The surface this antibody Fv covers is made of loops: a nonpolar stretch rich in proline and cysteine, ending in a phenylalanine, with polar and charged residues alongside. It belongs to a DUF397 domain-containing protein from Endozoicomonas.

Target sequence: MNSYFEKDSHFKKSLACPPCFNVRCVTVAISPNQEVAMRNSSDPQKTTLVFNRDEWDAFIKGVKGGDFDIR

Starting design: VH: QVQLQQPGAELVKPGASVKLSCKASGYLSKHDLINWVKQRPGQGLEWIGNVFQAIDLINYNEKFKNKATLTVDTSSSTAYMQLSSLTSDDSAFYYCVRLTQELKMYWGQGTLVTVSA VL: EIVMTQAAPSVPVTPGESVSISCRSSKSLLDDNGINSLNWFLQRPGQSPQLLIYRASDRYSGVPDRFSGSGSETAFTLRTSRVEAEDVGVYYCMQELLTPRTFGSGTKLELK

A model of the two together, with the target as the first chain:
Amino acid sequence: MNSYFEKDSHFKKSLACPPCFNVRCVTVAISPNQEVAMRNSSDPQKTTLVFNRDEWDAFIKGVKGGDFDIR
Amino acid sequence: QVQLQQPGAELVKPGASVKLSCKASGYLSKHDLINWVKQRPGQGLEWIGNVFQAIDLINYNEKFKNKATLTVDTSSSTAYMQLSSLTSDDSAFYYCVRLTQELKMYWGQGTLVTVSA
Amino acid sequence: EIVMTQAAPSVPVTPGESVSISCRSSKSLLDDNGINSLNWFLQRPGQSPQLLIYRASDRYSGVPDRFSGSGSETAFTLRTSRVEAEDVGVYYCMQELLTPRTFGSGTKLELK
């Protein structure tokens, strides 16, 4: 795993997630070499999914197009 | 230094409505969470609900869903709570509470609503 | 809804004394991360409440270290050592695990 993703401080939540002392959000880290990692902030095991730039770009285009909206 | 400004008091008649304001002295972000809390004089605290404007999320305590209506006007940096069909049970202090994305919590000074015939 | 119980309505204290205030919840306040969703507030006379402790044991910014929180699941304690005059007021616990958020009835800390 890219060592960039070993630091919890590199993972950020969207500002669309409400502030809460017990954070329950999707968090994302974008490394300098343009790899992307995703976590569930409520997962105590810190399971980390890693994507390359092309995979992430396609996901973001899908999100903006509404592909993953919950009706 | 950001503070929340609320009117000190509102005197209203039974059956009327009142719209309570909560103005941030600085810029109120749509990414801030605004809660409202009721406190009857000399008594404890009740959570009314909150608004998170960034995703149009409004949560109500079931006890207040037919009493209170929560809105935020980001252009004026003002949160509002309208209380309808007022009775003496609605006489209380009402606080707005701002929680920022930096987890800084600010309480307004509260508005004392007095419902009197 | 989760009921928060503060059995003592008031606690008389002498300045310099240590005191503990108890709070119980009708359900466990542990979230999926094993973190207790329990906050403590102080309301001084004539003032709005202020946050002291969040997540059962974390001190909020600017809160003196004589305040500490402990407990887990359904039983929680706020402790203040060497009570000062500014510590007088009503202490409330509050859960934010479930909607609606609910407060305890309050415990008033009074000087003897």
């Amino acid at each position: 795993m890219n060592s960039y993703f070993e630091k919890d401080s590199h993972f950020k939540k969207s500002l669309a997630c409400p502030p809460c002392f017990n954070v329950r959000c999707v968090t994302v880290a974008i490394s300098p070499n343009q790899e992307v990692a995703m976590r569930n902030s409520s997962d105590p095991q810190k399971t980390t999914l890693v994507f390359n730039r092309d995979e992430w770009d396609a996901f973001i285009k899908g999100v903006k197009g509404g592909d993953f909206d919950i009706r | 230094q950001v503070q929340l400004q609320q009117p000190g008091a509102e005197l209203v008649k039974p059956g009327a409505s009142v719209k309570l304001s909560c103005k941030a002295s600085g810029y109120l972000s749509k990414h801030d969470l605004i809660n409202w809390v009721k406190q009857r004089p000399g008594q404890g605290l009740e959570w009314i609900g909150n608004v998170f404007q960034a995703i149009d999320l409004i949560n109500y305590n079931e006890k207040f869903k037919n009493k209170a209506t929560l809105t935020v006007d980001t252009s004026s940096s003002t949160a509002y709570m309208q209380l309808s069909s007022l009775t003496s049970d609605d006489s209380a202090f009402y606080y707005c509470v701002r929680l920022t994305q930096e987890l800084k919590m600010y309480w307004g000074q509260g508005t004392l609503v007095t419902v009197s015939a | 809804e989760i009921v928060m119980t503060q059995a003592a309505p008031s606690v008389p204290v002498t300045p310099g004394e240590s005191v503990s205030i108890s709070c119980r919840s009708s359900k466990s306040l542990l979230d999926d991360n094993g973190i207790n969703s329990l906050n403590w507030f102080l309301q001084r006379p004539g003032q709005s409440p202020q946050l002291l402790i969040y997540r059962a044991s974390d001190r909020y910014s600017g809160v003196p270290d004589r305040f500490s929180g402990s407990g887990s699941e359904t039983a929680f304690t706020l402790r203040t050592s060497r009570v000062e005059a500014e510590d007088v007021g009503v202490y409330y616990c509050m859960q934010e695990l479930l909607t609606p958020r609910t407060f305890g009835s309050g415990t008033k800390l009074e000087l003897k």

All structures here are computed, and each verdict on binding comes from those models, with nothing measured. Numbering is sequential along each chain. Binder residues are marked VH or VL, and unmarked residues are the target's. Each design is compared with the baseline, the best so far, beginning with the starting design.

Is binding worse or better with aspartate in place of VH Leu99 and valine in place of VL Ile35? The leucine rests against the target's Pro19 and Phe21, while the isoleucine grazes Asn22.

Prediction: Worse, so the baseline stays. The aspartate loses Phe21 and hardly reaches Pro19, while the valine still grazes Asn22. A short, charged side chain probably suits this nonpolar patch poorly.

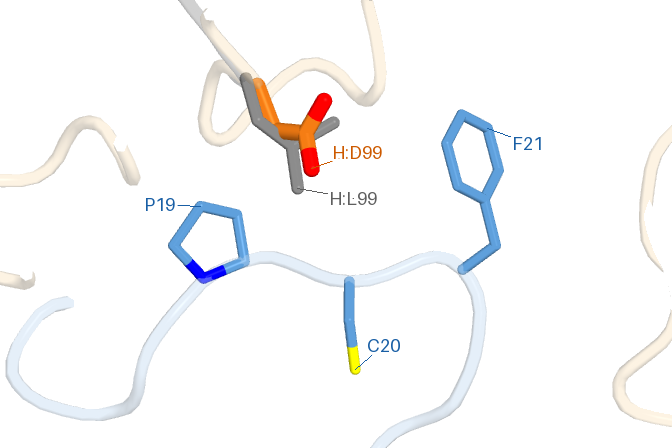
Aspartate (orange) in place of VH Leu99 (gray), with target Pro19, Cys20 and Phe21 (blue). Dashes in these pictures mark polar contacts in a single prediction; the text counts only contacts that most of the models share.

What's the verdict on asparagine in place of VH Phe52 and leucine in place of VH Ile55? The phenylalanine covers Ala16, Cys17, Pro18 and Pro19, and the isoleucine meets Ala16.

Prediction: Unfavorable, with much weaker binding. No reliable pose emerges, so the new contacts are unknown. Losing a broad ring against the prolines is a plausible cause.

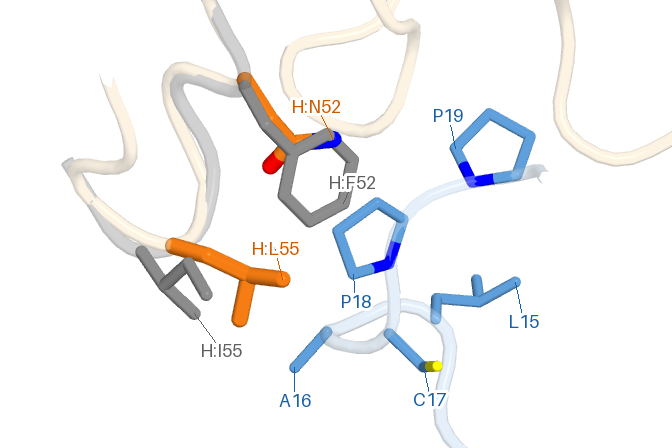
Asparagine in place of VH Phe52 and leucine in place of VH Ile55, overlaid on the earlier pose beside Leu15 through Pro19.

Is it favorable or unfavorable to put phenylalanine in place of VH Leu99 and lysine in place of VL Asp31? The leucine contacts Pro19 and Phe21, and the aspartate hydrogen-bonds to Asn22.

Prediction: Favorable, and both swaps enter the baseline. The ring spans Pro19, Cys20 and Phe21, while VH Leu103 gives up Cys20. The lysine lies against Asn22 and bonds to its backbone, and VL Asn33 and VL Ile35 also gain hydrogen bonds to Asn22. Fuller packing, the added bonds or both may be responsible.

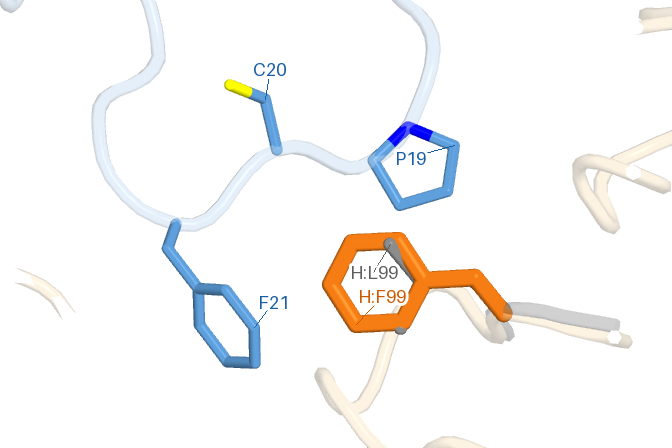
Phenylalanine in place of VH Leu99, with Pro19, Cys20 and Phe21.

Would tyrosine in place of VH Leu103 and lysine in place of VL Asn36 strengthen the grip? The leucine sits against Phe21, and the asparagine brushes Asn22.

Prediction: No, binding stays roughly where it was, and neither swap is kept. The tyrosine spreads over Pro19, Cys20 and Phe21, while the lysine finds no lasting contact. Lost hydrogen bonds to Asn22 and a lost salt bridge between VL Asp32 and Arg24 may offset the extra packing.

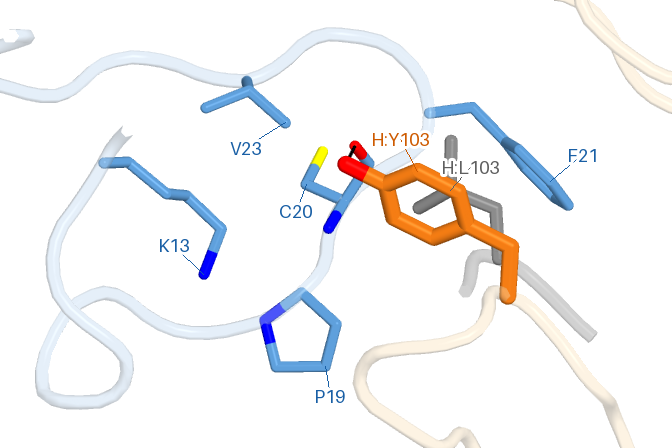
Tyrosine in place of VH Leu103, near Pro19, Cys20 and Phe21.

Would proline in place of VH Phe52 and lysine in place of VL Tyr54 disrupt binding? The phenylalanine lies along Ala16 through Pro19, and the tyrosine, a framework residue, flanks Phe21.

Prediction: Yes, severely. The proline reaches only Pro18, and VH Ile55 loses Ala16. The lysine still meets Phe21, but new contacts around Cys20 and Phe21 apparently cannot make up for removing both aromatic rings.

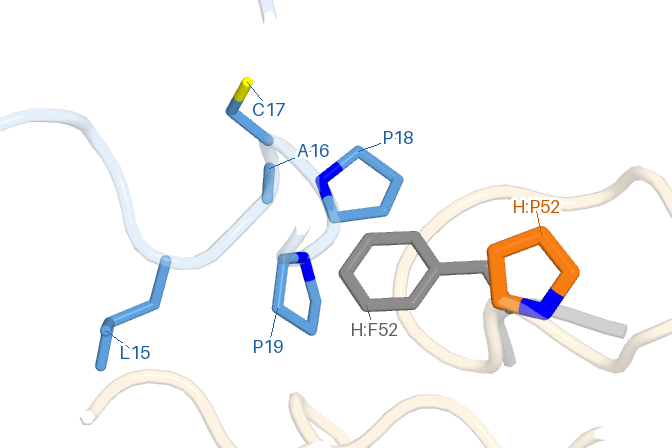
Proline in place of VH Phe52, beside Leu15 through Pro19.

Good or bad for binding: tyrosine in place of VH Phe52 and histidine in place of VL Asn33? The phenylalanine covers Ala16 through Pro19, while the asparagine bonds to Asn22 and touches Ser42.

Prediction: Bad. The tyrosine hydrogen-bonds to the Leu15 backbone but leaves Ala16, and VH Gln101 loses its own bond to Leu15. The histidine keeps only Ser42. The added hydroxyl seems merely to trade one bond for another, while bonds to Asn22 are lost.

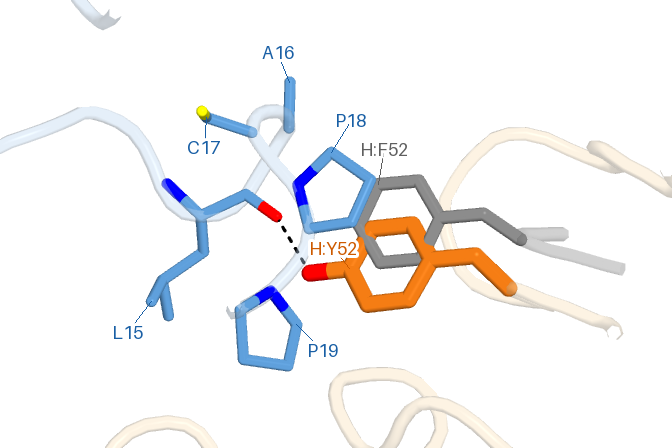
Tyrosine in place of VH Phe52, beside Leu15 through Pro19.

Is binding worse or better with isoleucine in place of VH Phe52 and arginine in place of VL Ser37? The ring spans Ala16 through Pro19, and the serine hydrogen-bonds to Asn22.

Prediction: Worse. The isoleucine contacts Pro18 alone. The arginine leans on Asn22 without bonding, and VL Lys31 and VL Ile35 lose their bonds there too. Reduced nonpolar cover and crowding around Asn22 could each contribute.

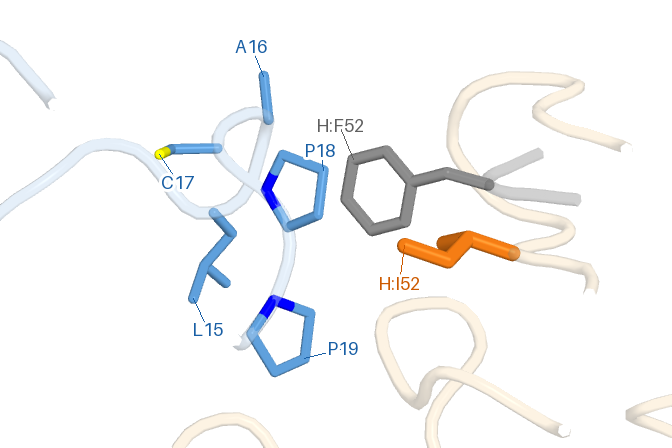
Isoleucine in place of VH Phe52, beside Leu15 through Pro19.

What's the verdict on glycine in place of both VH Ile55 and VH Leu103? These rest against Ala16 and Phe21, respectively.

Prediction: Unfavorable, with weaker binding. The glycines scarcely reach those partners, and the Arg24 salt bridge disappears, although VH Leu57 picks up Pro18. Removing the side chains probably leaves gaps and loosens the binder's loops.

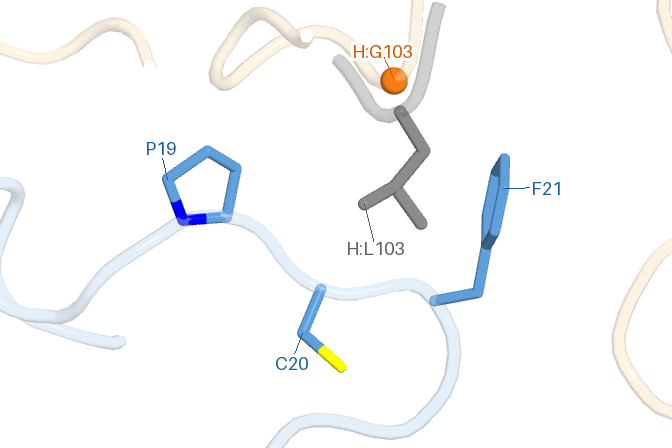
Glycine in place of VH Leu103, with Pro19, Cys20 and Phe21.

Is it favorable or unfavorable to put leucine in place of VH Met105 and aspartate in place of VL Lys31? The methionine grazes Phe21, while the lysine contacts Asn22 and bonds to its backbone.

Prediction: Unfavorable. The leucine has no stable contact with the target. The restored aspartate hydrogen-bonds to Asn22, while VL Asn33 stops doing so. These modest shifts do not clearly explain the decline.

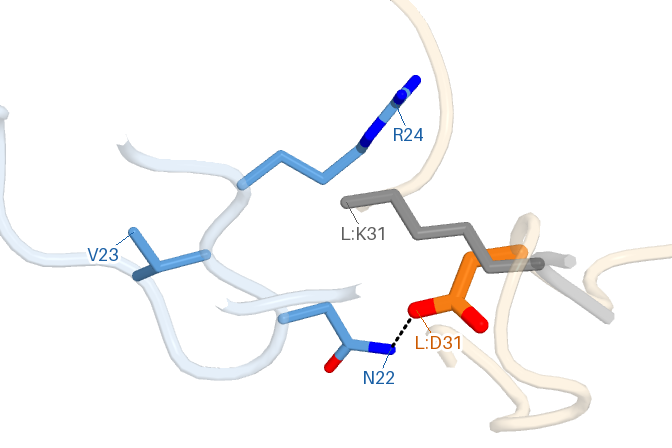
Aspartate in place of VL Lys31, with Asn22, Val23 and Arg24.

Would leucine in place of VH Phe52 and threonine in place of VL Tyr54 strengthen the grip? The phenylalanine covers Ala16 through Pro19, and the tyrosine meets Phe21.

Prediction: No, the grip weakens. The leucine retains only Pro18, though the threonine still contacts Phe21 and VL Glu96 gains Cys20. Nonpolar character alone may be no substitute for a flat ring along this loop.

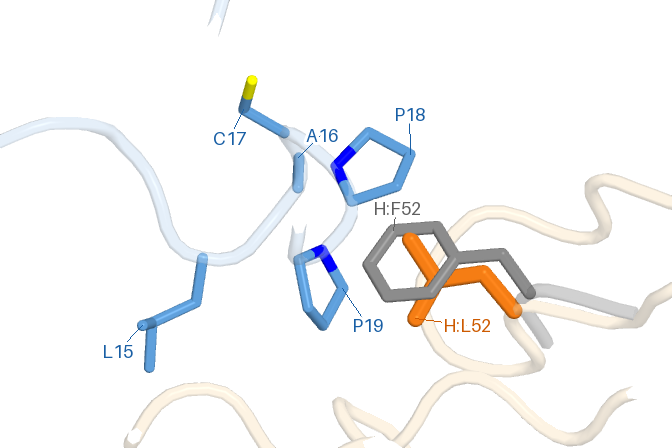
Leucine in place of VH Phe52, beside Leu15 through Pro19.

Would aspartate in place of VL Asn39 and tryptophan in place of VL Tyr54 disrupt binding? The asparagine only skims Phe21, whereas the tyrosine sits against it.

Prediction: Yes, binding suffers. Both new residues contact Phe21, as now do VH Met105 and VL Glu96. More contact need not help: placing carboxylates against a nonpolar ring may cost them favorable interactions with water.

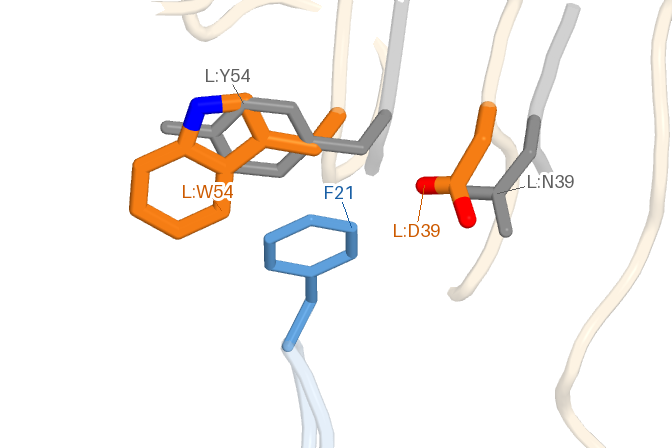
Tryptophan in place of VL Tyr54 and aspartate in place of VL Asn39, with Phe21.

Good or bad for binding: leucine in place of VH Phe52 and proline in place of VH Phe99? Between them, the two rings cover Ala16 through Phe21, sharing Pro19.

Prediction: Very bad. The binder cannot be placed on the target with confidence. It has probably lost too much packing surface, and proline may also distort the third VH binding loop.

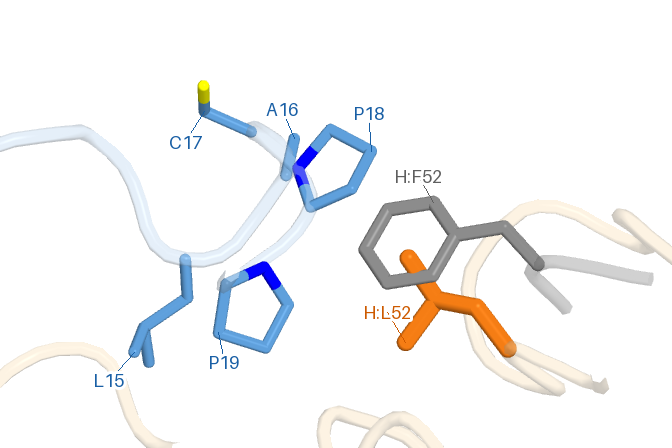
Leucine in place of VH Phe52, with Leu15 through Pro19.

Is binding worse or better with isoleucine in place of VH Phe99 and phenylalanine in place of VL Lys31? The existing ring contacts Pro19, Cys20 and Phe21, and the lysine bonds to the Asn22 backbone.

Prediction: Worse. The isoleucine cedes Cys20 to VH Leu103. The new phenylalanine touches Asn22, Arg24 and Ser42, but the lysine's bond, the VL Ile35 bond to Asn22 and the Arg24 salt bridge all go. This polar patch seems to value bonding partners over bulk.

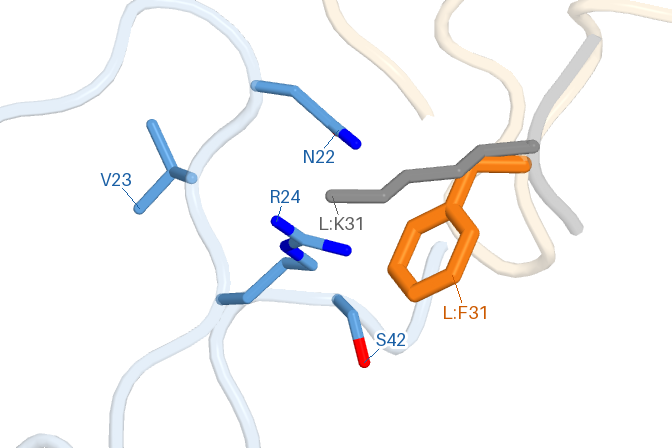
Phenylalanine in place of VL Lys31, near Asn22, Arg24 and Ser42.

What's the verdict on isoleucine in place of VH Leu33 and lysine in place of VH Gln101? The leucine touches Pro19. The glutamine lies against Leu15 and Pro19, hydrogen-bonding to Lys13 and the backbones of Leu15 and Cys17.

Prediction: Unfavorable, with far weaker binding. The isoleucine keeps Pro19 and VH His31 gains a bond to Leu15, but the lysine makes none of the glutamine's bonds. That is the likelier cause: an amide both donates and accepts hydrogen bonds, whereas lysine only donates and may repel Lys13.

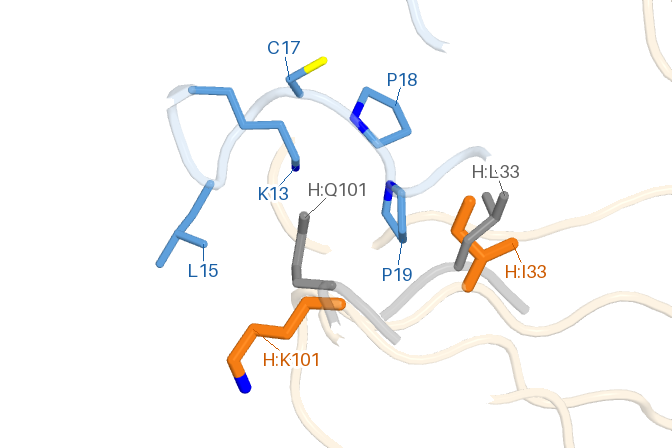
Lysine in place of VH Gln101 and isoleucine in place of VH Leu33, near Lys13, Leu15, Cys17 and Pro19.

Is it favorable or unfavorable to put glutamate in place of VH Phe99 and phenylalanine in place of VH Leu103? Both current residues meet Phe21, and the ring also covers Pro19 and Cys20.

Prediction: Strongly unfavorable. The glutamate only skims that patch, and hydrogen bonds to Asn22 are lost. The new phenylalanine reaches Pro19 and Phe21, but apparently cannot compensate for a charge facing nonpolar surface.

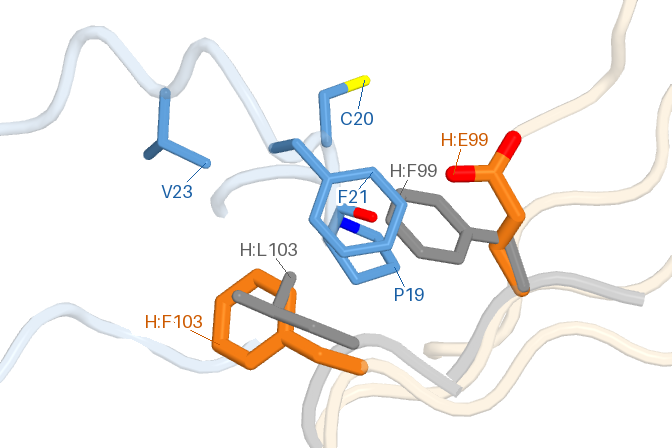
Phenylalanine in place of VH Leu103 and glutamate in place of VH Phe99, near Pro19, Cys20 and Phe21.

Would isoleucine in place of VH Leu28 and aspartate in place of VL Lys31 strengthen the grip? The leucine has no lasting target contact, and the lysine bonds to the Asn22 backbone.

Prediction: Yes, binding strengthens, and both swaps join the baseline. The aspartate bonds to Asn22, VL Asn33 shifts its bond from Asn22 to the Ser41 backbone, and VL Asp32 gains Ser42. The isoleucine makes no steady contact. The same aspartate fares worse alongside leucine in place of VH Met105, so the accompanying swap seems to matter, though the contacts do not show how.

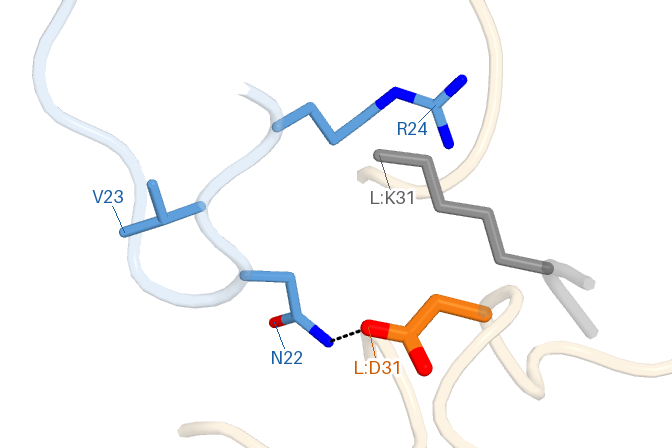
Aspartate in place of VL Lys31, beside Asn22, Val23 and Arg24.

Would tryptophan in place of VH Phe52 and asparagine in place of VL Asp32 disrupt binding? The phenylalanine spans Ala16 through Pro19, while the aspartate forms the Arg24 salt bridge and touches Ser42.

Prediction: Yes, severely. The tryptophan keeps the ring's contacts and bonds to the Ala16 backbone, but VH Ile55 loses Ala16. The neutral asparagine hardly reaches Arg24 or Ser42. The missing charge pair is a likely cost, and the larger ring may crowd its neighbor.

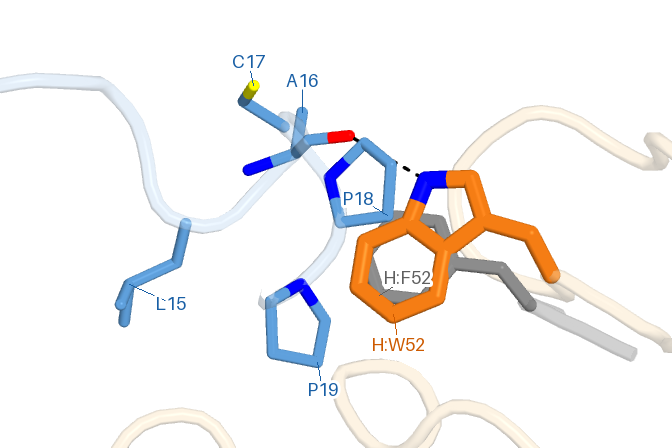
Tryptophan in place of VH Phe52, beside Leu15 through Pro19.

Good or bad for binding: tyrosine in place of VH Thr100 and phenylalanine in place of VH Leu103? The threonine brushes Pro19, and the leucine rests on Phe21.

Prediction: Very bad. There is no trustworthy pose from which to read contacts. Two more rings might overcrowd or reshape this binder loop.

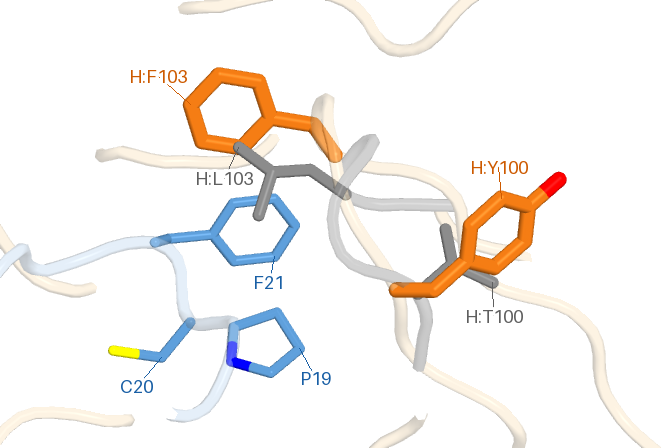
Phenylalanine in place of VH Leu103 and tyrosine in place of VH Thr100, with Pro19, Cys20 and Phe21.

The best design overall carries isoleucine in place of VH Leu28 and phenylalanine in place of VH Leu99, with VL Asp31 restored. It is predicted to bind far better than the start, with moderate confidence in the modelled interface.

Final design: VH: QVQLQQPGAELVKPGASVKLSCKASGYISKHDLINWVKQRPGQGLEWIGNVFQAIDLINYNEKFKNKATLTVDTSSSTAYMQLSSLTSDDSAFYYCVRFTQELKMYWGQGTLVTVSA VL: EIVMTQAAPSVPVTPGESVSISCRSSKSLLDDNGINSLNWFLQRPGQSPQLLIYRASDRYSGVPDRFSGSGSETAFTLRTSRVEAEDVGVYYCMQELLTPRTFGSGTKLELK

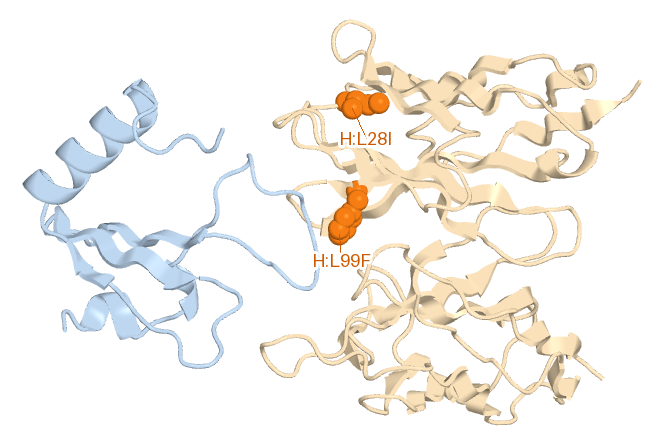
The final complex, with the target pale blue, the binder pale orange and side chains that differ from the start as orange spheres.

The predictions favor nonpolar cover from Ala16 through Phe21, although paired swaps leave each residue's share uncertain. Phenylalanine is preferred at VH positions 52 and 99, supported by VH Leu33, VH Ile55 and VH Leu103, with VL Leu51, VL Tyr54 and VL Arg55 around Phe21. At the edges they favor matched polar partners: the amide of VH Gln101 for Lys13 and the nearby backbone, small hydrogen-bonding residues such as VL Asp31 and VL Ser37 for Asn22, and the negative charge of VL Asp32 for Arg24. They argue against replacing VH Phe52, even with another aromatic, placing carboxylates against Pro19 through Phe21, stripping packing residues to glycine, or trading hydrogen bonds and the salt bridge for bulk.